Client: What surface does this minibinder cover on its target, a trigger factor C-terminal domain-containing protein from Coriobacteriia?

Target: MDAQAQQANIPAAQLSSYEPVSVSMADAPQDSEERREGYKRAMAAIELSKRVVGDIDPTIYEQAALGIRSQAEAQAQAAGTTLAKTLAEQGIPREQYELMTGFQAQEMVNQGLALDAWARHYRIEPSENDVMEMIESMAPGHEKELFEELSQDQAQLEAVSIAVMRFAANKHLAATAIVQ

Starting binder: MSEKERRLREFFRERGINPENFRPLFAELDRAGGEITEEALEILDRALKGEYKSFPEFKKELREAVR

Backbone model:
């Protein structure tokens, strides 16, 4: 279960502006249109996240940070090692890693909140294609298996539904963005 | 890049830390306005050693030190 599945009680944030964002494509990958589009969506979401206003309950950020750490621990276990050993091999002190994940969690949460607000403002609804793209992205070559798993797990289904909505909003955001 | 980002990248580089590991911090401080003070860098230095009570309190202290 990824960090997005742990955001079931998500606050409704507001944005300081709903105007298009400006993005730079100067450092975008040039080897495929798909990768350029993904980069643009990522940059646009980062710019939008800067517009989140109001005090967000710190426990939401804390839970997101725990999710990032849990996923890193699971990846290390799958690779036959531990997070502690991975960090030591990279020369990253535990305290530095924790501070890094704190900021990463904040950015991730704020991007999600911003995309939710964008979707509400522009009344964005995901298409069937948005759903299929998300499922293919999450489980390439295993889409049927994921679909069956979602039918049996309401918490996971809800998390995927949130991600699909955010993906649809992110595509709209990127499509309206001003490229500089 | 902003002067705040330039100072932060130098601060991390001097400590052997890859500044890209802290990219979200640059966005946070650009939002805050103001300039990086020596107090802000001291707060960051302590945080890198785990010397803060909580992430929210660290962020509050840091924001107040960026003037």
């Amino acid at each position: 279960m990824d960090a997005q599945a742990q955001q079931a009680n998500i606050p409704a944030a507001q944005l300081s502006s709903y105007e298009p964002v400006s993005v730079s494509m100067a450092d975008a990958p040039q080897d495929s249109e798909e990768r350029r589009e993904g980069y643009k969506r990522a940059m646009a979401a980062i710019e939008l996240s800067k517009r989140v206003v109001g005090d967000i309950d710190p426990t939401i950020y804390e839970q997101a940070a725990l999710g990032i750490r849990s996923q890193a621990e699971a990846q290390a276990q799958a690779a036959g090692t531990t997070l502690a050993k991975t960090l030591a091999e990279q020369g990253i002190p535990r305290e530095q890693y924790e501070l890094m994940t704190g900021f990463q969690a904040q950015e991730m949460v704020n991007q999600g909140l911003a995309l939710d607000a964008w979707a509400r403002h522009y009344r964005i609804e995901p298409s069937e294609n948005d759903v299929m793209e998300m499922i293919e992205s999450m489980a390439p070559g295993h889409e049927k298996e994921l679909f069956e798993e979602l039918s049996q797990d309401q918490a996971q289904l809800e998390a995927v539904s949130i991600a699909v909505m955010r993906f649809a909003a992110n595509k709209h955001l990127a499509a309206t963005a001003i490229v500089q | 890049m902003s002067e705040k980002e330039r100072r932060l990248r130098e601060f991390f580089r001097e400590r052997g830390i890859n500044p890209e590991n802290f990219r979200p911090l640059f966005a946070e401080l650009d939002r805050a306005g103001g300039e990086i003070t020596e107090e802000a860098l001291e707060i960051l230095d302590r945080a890198l050693k785990g010397e803060y009570k909580s992430f929210p309190e660290f962020k509050k202290e840091l924001r107040e030190a960026v003037r």

Consultant: A mostly helical patch, where the target's hydrophobic Leu99, Met100 and Phe103 are bordered by polar Lys50, Gln96, Gln106 and Glu107. All structures and outcomes here come from computation, and none is measured. Each step is compared with the incumbent, the best design so far.

Client: What does F22Y+A47N do?

Consultant: Predicted affinity falls sharply. Binder Phe22, in helix 2, and Ala47, in helix 3, both rest against target Leu99. The variant has no reliable placement, perhaps because both replacements bring polar groups to a greasy surface.

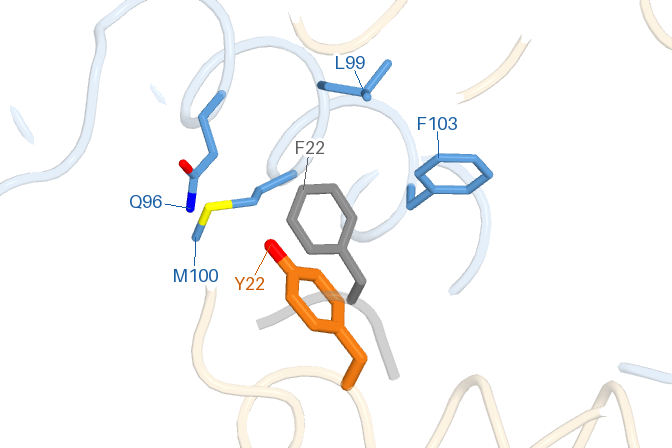
F22Y is overlaid on the earlier pose near target Leu99 and Met100, with the old side chain gray, the new orange and target residues blue. Dashes in these pictures mark polar contacts in a single prediction; a bond that most other predictions lack is treated as absent in the text.

Client: And A27G+E28M, in helix 2?

Consultant: It scores far below the incumbent, with no dependable pose. Methionine cannot reproduce Glu28's hydrogen bond to target Gln106, and glycine may loosen the helix.

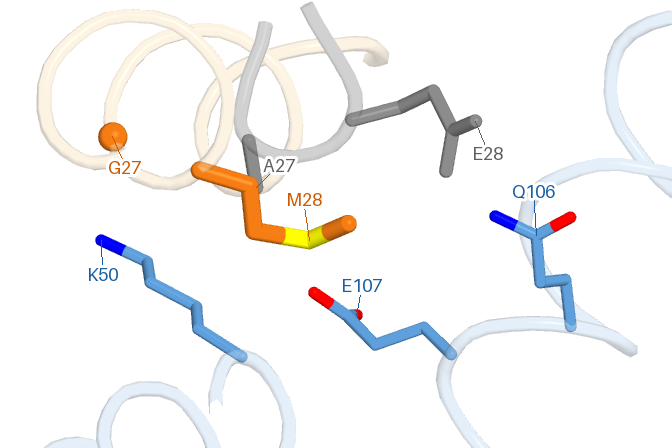
A27G+E28M is overlaid on the earlier pose near target Lys50 and Gln106.

Client: What about R23Y+L48M?

Consultant: Predicted binding is weaker. Binder Arg23's salt bridge to target Glu107 gives way to tyrosine packing against that residue and Ile46. Met48 keeps the contact with target Leu99, so the lost charge pair is the likelier cause.

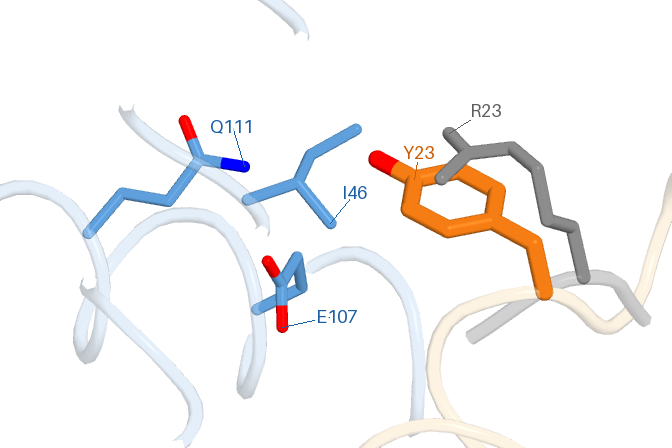
R23Y is shown with target Ile46 and Glu107.

Client: How does L25R+E28R+F55Y fare?

Consultant: It is expected to reduce affinity greatly. Binder Leu25 and helix 4's Phe55 normally meet target Phe103. A charge or hydroxyl could be costly to bury there, though the new arrangement is uncertain.

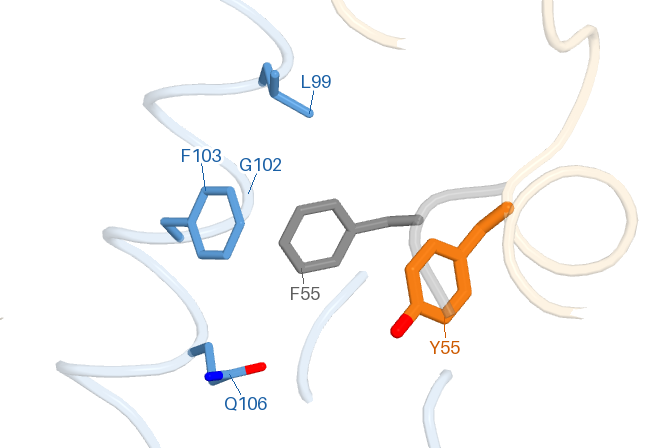
F55Y is superimposed on the earlier pose beside target Gly102 and Phe103.

Client: And P24F+F55Y+F58V?

Consultant: Predicted affinity drops steeply, and no clear pose emerges. All three original residues touch target Phe103. Enlarging two and shrinking the third plausibly spoils the fit around that ring.

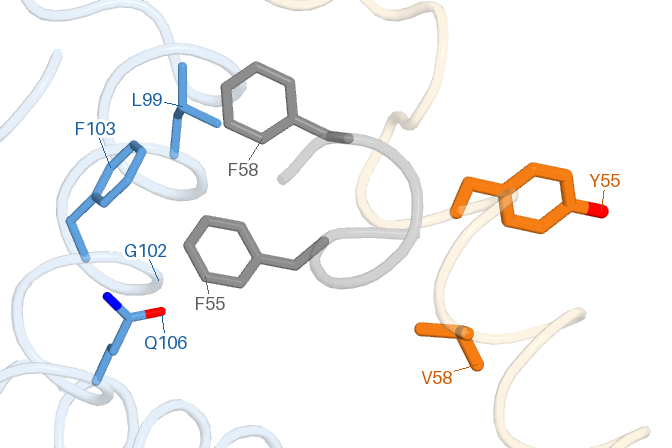
F55Y+F58V is superimposed on the earlier pose beside target Leu99 and Phe103.

Client: What follows from N21P+L48P?

Consultant: Much weaker predicted binding, with the placement unresolved. Binder Asn21 and Leu48 lie against target Met100 and Leu99, respectively. Both are helical, and proline, lacking a backbone amide hydrogen, may distort their helices.

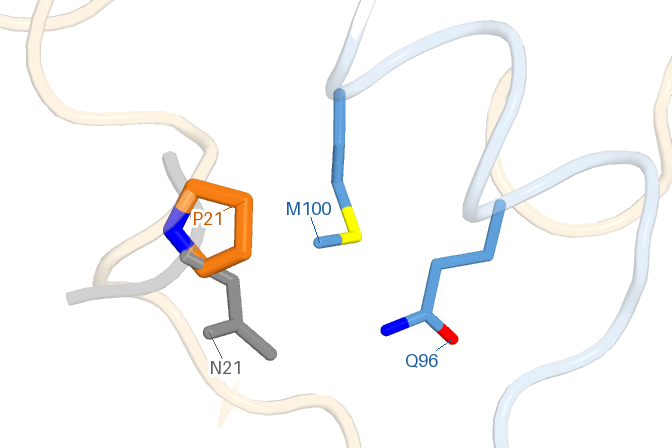
N21P is laid onto the earlier pose near target Gln96 and Met100.

Client: How about F22Y+E28D?

Consultant: It scores far below the incumbent and cannot be placed reliably. Tyrosine again adds a hydroxyl near target Leu99 and Met100, while the shorter aspartate may not reach target Gln106. Either could be responsible.

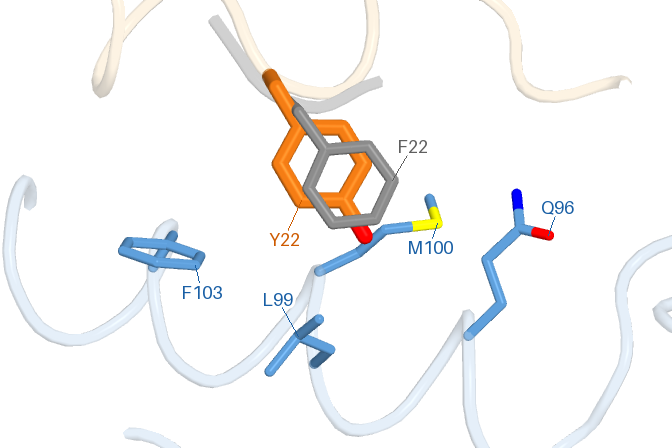
F22Y is laid onto the earlier pose near target Gln96, Leu99 and Met100.

Client: And K49R+K59E?

Consultant: Predicted affinity falls a long way. Binder Lys49 only grazes target Glu95, whereas Lys59 hydrogen-bonds to target Gln106. Reversing that charge seems the bigger disturbance, but there is no trustworthy pose to confirm it.

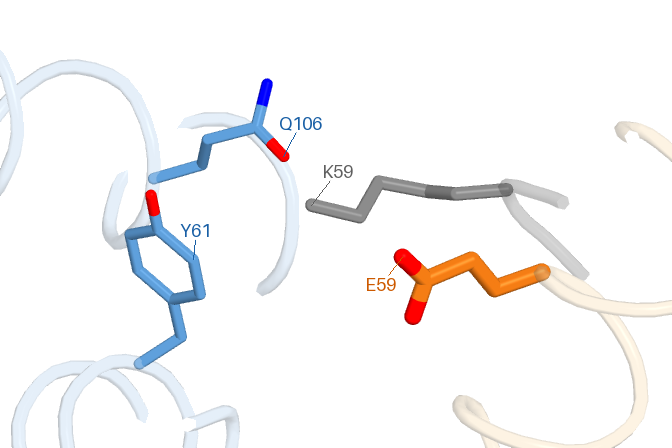
K59E is overlaid on the earlier pose beside target Tyr61 and Gln106.

Client: What does A27V+K59I do?

Consultant: Predicted affinity rises, making this the incumbent. Where Ala27 hardly reaches target Lys50, valine packs against both it and Ile46. Position 59 trades its hydrogen bond for hydrophobic contact with target Phe103. Binder Pro24 also gains target Gln104, and binder Asp30 forms a salt bridge with target Lys50. Broader nonpolar packing probably helps, though neither replacement can be credited alone.

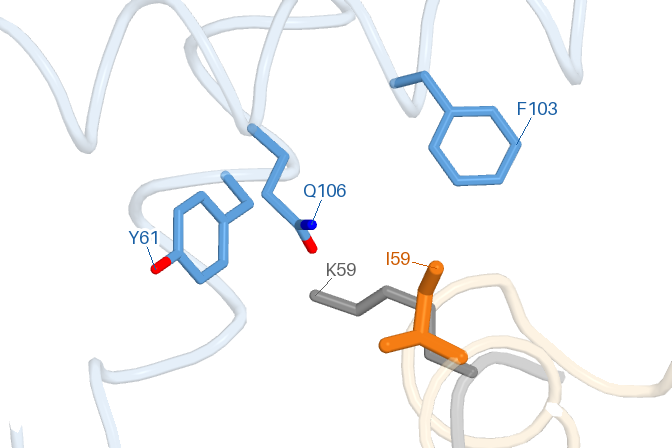
K59I is shown with target Tyr61, Phe103 and Gln106.

Client: Building on that, R31W+L48V?

Consultant: Predicted binding is much weaker. Tryptophan still touches target Lys50 but loses Arg31's hydrogen bond to the backbone of target Val52, in a loop. The shorter Val48 only brushes target Leu99, and binder Glu28 loses its hydrogen bond to target Gln106.

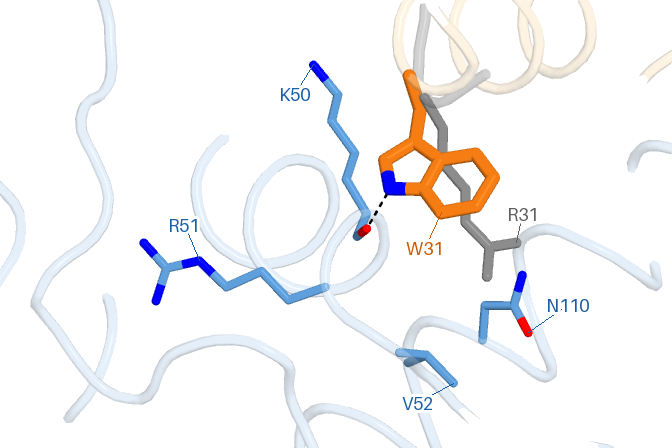
R31W is shown with target Lys50 and Val52.

Client: And L25Y+Y52F?

Consultant: This scores above the incumbent and takes its place. Tyr25 stays against target Phe103, while the binder's loop residue 52 loses steady contact with target Leu99. Binder Arg31 gains a hydrogen bond to the backbone of target Gly54, Leu48 reaches target Gln96, and Glu28 switches from hydrogen bonding to packing against target Gln106. The benefit may come from these indirect adjustments.

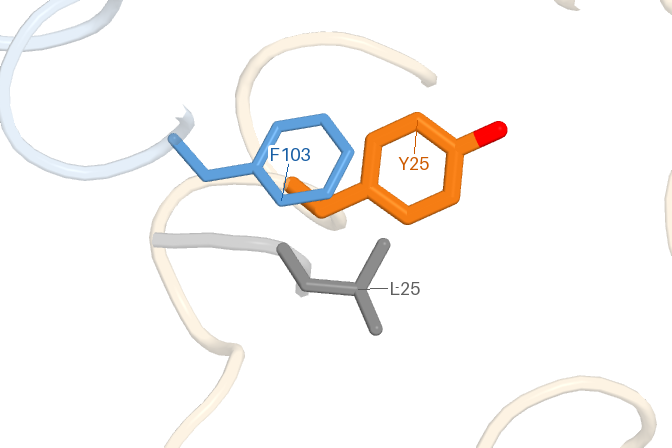
L25Y is shown with target Phe103.

Client: What about F22H+R31E+F55I?

Consultant: Predicted affinity plunges, leaving no credible pose. Both phenylalanines cover target Leu99 and Phe103, which polar histidine and smaller isoleucine may do poorly. Glutamate also puts a negative charge where Arg31 pairs with target Asp55.

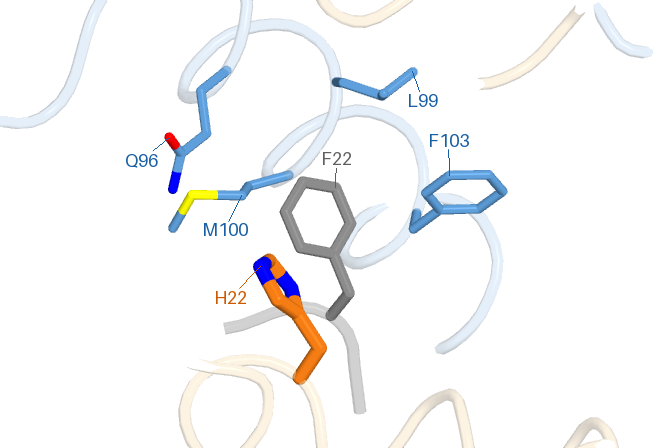
F22H is superimposed on the earlier pose near target Leu99, Met100 and Phe103.

Client: How does P24Y+E28D+R31H compare?

Consultant: It scores far lower, and its placement is doubtful. Tyrosine may crowd the space compact Pro24 fills against target Phe103, Gln104 and Glu107. The other replacements shorten side chains that reach target Gln106 and the target loop.

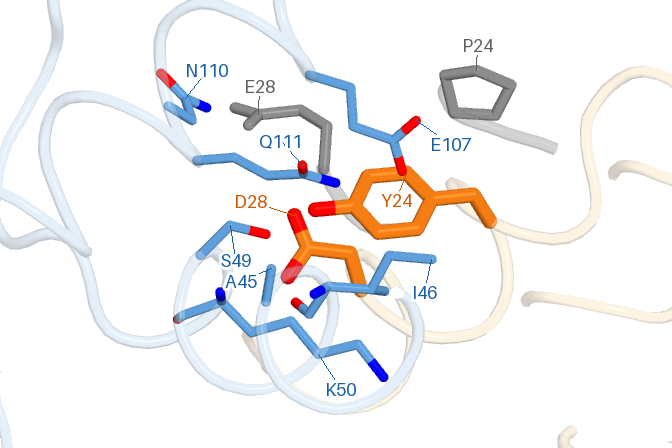
P24Y+E28D is overlaid on the earlier pose near target Lys50 and Glu107.

Client: And F22I+V27E+E28Q?

Consultant: This is expected to reduce affinity severely. It removes the binder's ring beside target Met100, puts a charge by target Ile46 and neutralizes the side chain on target Gln106. With the pose unsettled, the cause stays open.

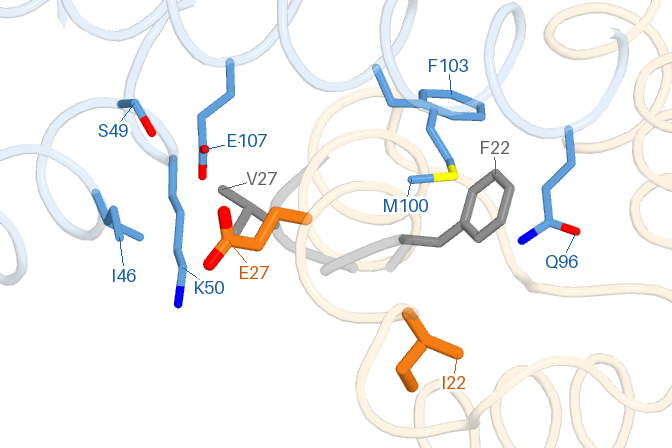
F22I+V27E is laid onto the earlier pose near target Ile46, Lys50 and Met100.

Client: What happens with E28A+R31I+F55L?

Consultant: Predicted binding is far weaker, without a convincing pose. Isoleucine's side chain cannot hydrogen-bond to the target loop, alanine offers target Gln106 little, and leucine may underfill Phe55's space by target Tyr61 and Gly102.

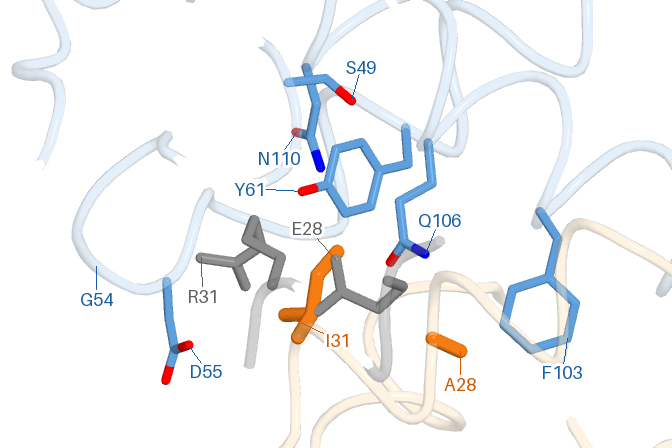
E28A+R31I is superimposed on the earlier pose near target Gly54, Asp55 and Gln106.

Client: And N21P+V27R?

Consultant: It scores far below the incumbent. Proline replaces the asparagine touching target Met100, and arginine brings bulk and like charge toward target Lys50. Repulsion is plausible, but the new contacts are uncertain.

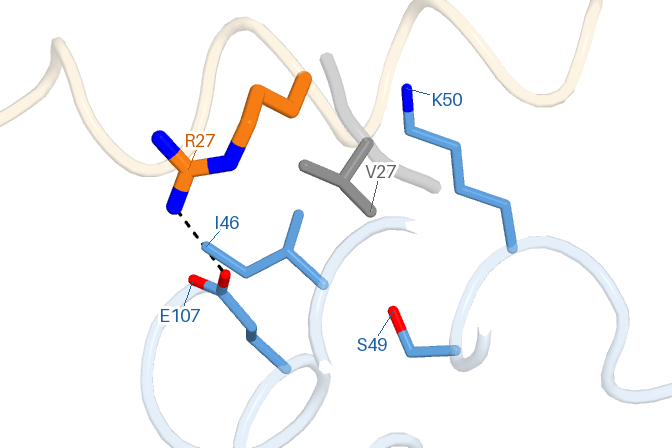
V27R is shown with target Ile46, Lys50 and Glu107.

Client: What does Y25L+D30E+V66A do?

Consultant: It is expected to enhance affinity and becomes the incumbent. The restored Leu25 still meets target Phe103, Glu30 keeps the salt bridge to target Lys50, and position 66, in helix 4, has no lasting target contact either way. Binder Leu48 loses target Gln96. These contacts do not explain the gain.

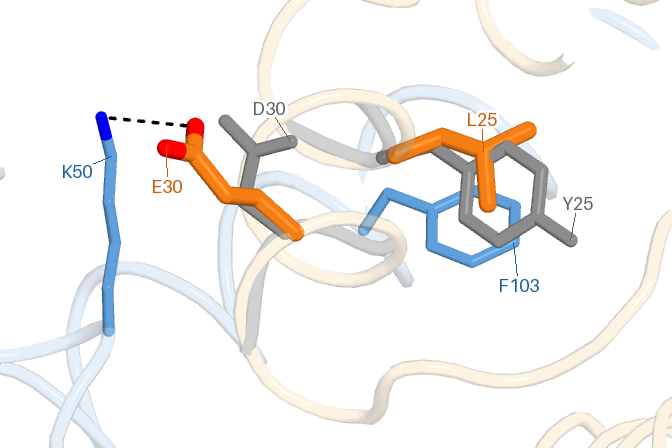
Y25L+D30E is shown with target Lys50 and Phe103.

Client: And R31Y+R67K?

Consultant: Predicted affinity falls sharply. Tyr31 touches target Lys50 but loses the hydrogen bonds to the target loop's backbone. Binder Val27 slips off target Lys50 and Phe55 off target Tyr61, while Glu28 returns from packing to hydrogen bonding with target Gln106. Position 67 makes no steady contact, so losing Arg31 is the likelier cause.

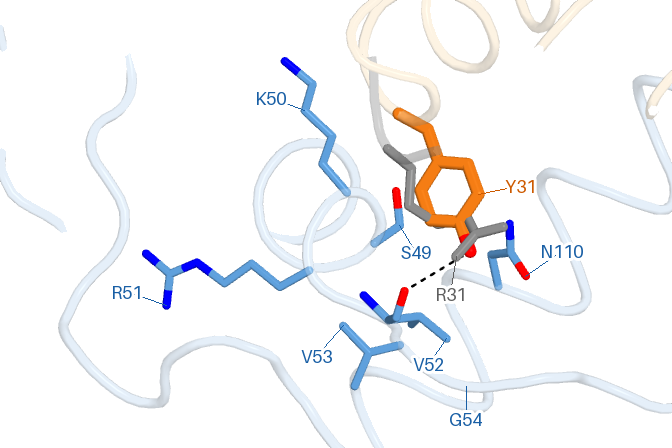
R31Y is shown with target Lys50, Val52 and Gly54.

Client: Which design is best overall?

Consultant: The one carrying A27V+D30E+Y52F+K59I+V66A. It scores far above the start, and its interface is predicted with confidence.

Final binder: MSEKERRLREFFRERGINPENFRPLFVELERAGGEITEEALEILDRALKGEFKSFPEFIKELREAAR

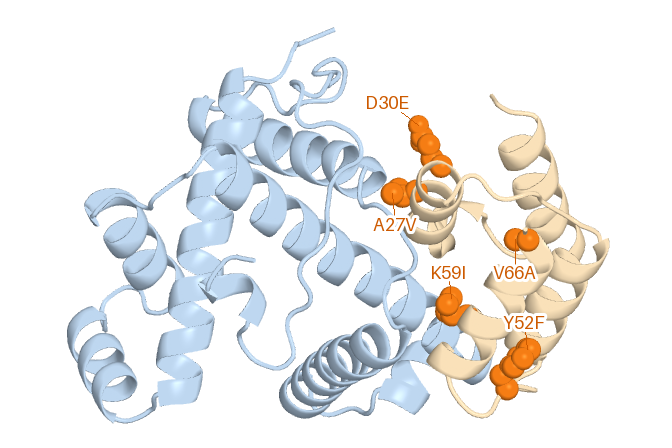
The final complex shows the target in pale blue, the binder in pale orange and side chains that differ from the start as orange spheres.

Client: So what does this target want from a binder?

Consultant: The predictions favor a hydrophobic center over target Leu99, Met100 and Phe103: phenylalanines at binder positions 22, 55 and 58, compact Pro24 and Ala47, and aliphatic Leu48 and Ile59. Position 25 accommodates leucine or tyrosine.

At the rim, they favor a small hydrophobic residue such as Val27 against target Ile46, an acid at 30 for target Lys50, Arg23 for target Glu107, and Arg31 donating hydrogen bonds to the backbone of target Val52 and Gly54. Glu28 stays beside target Gln106.

They disfavor polar or smaller substitutes for the central phenylalanines, new prolines in helices, charge at 27 and losing Arg31. Since every step combines replacements, each of these single-position preferences remains an inference.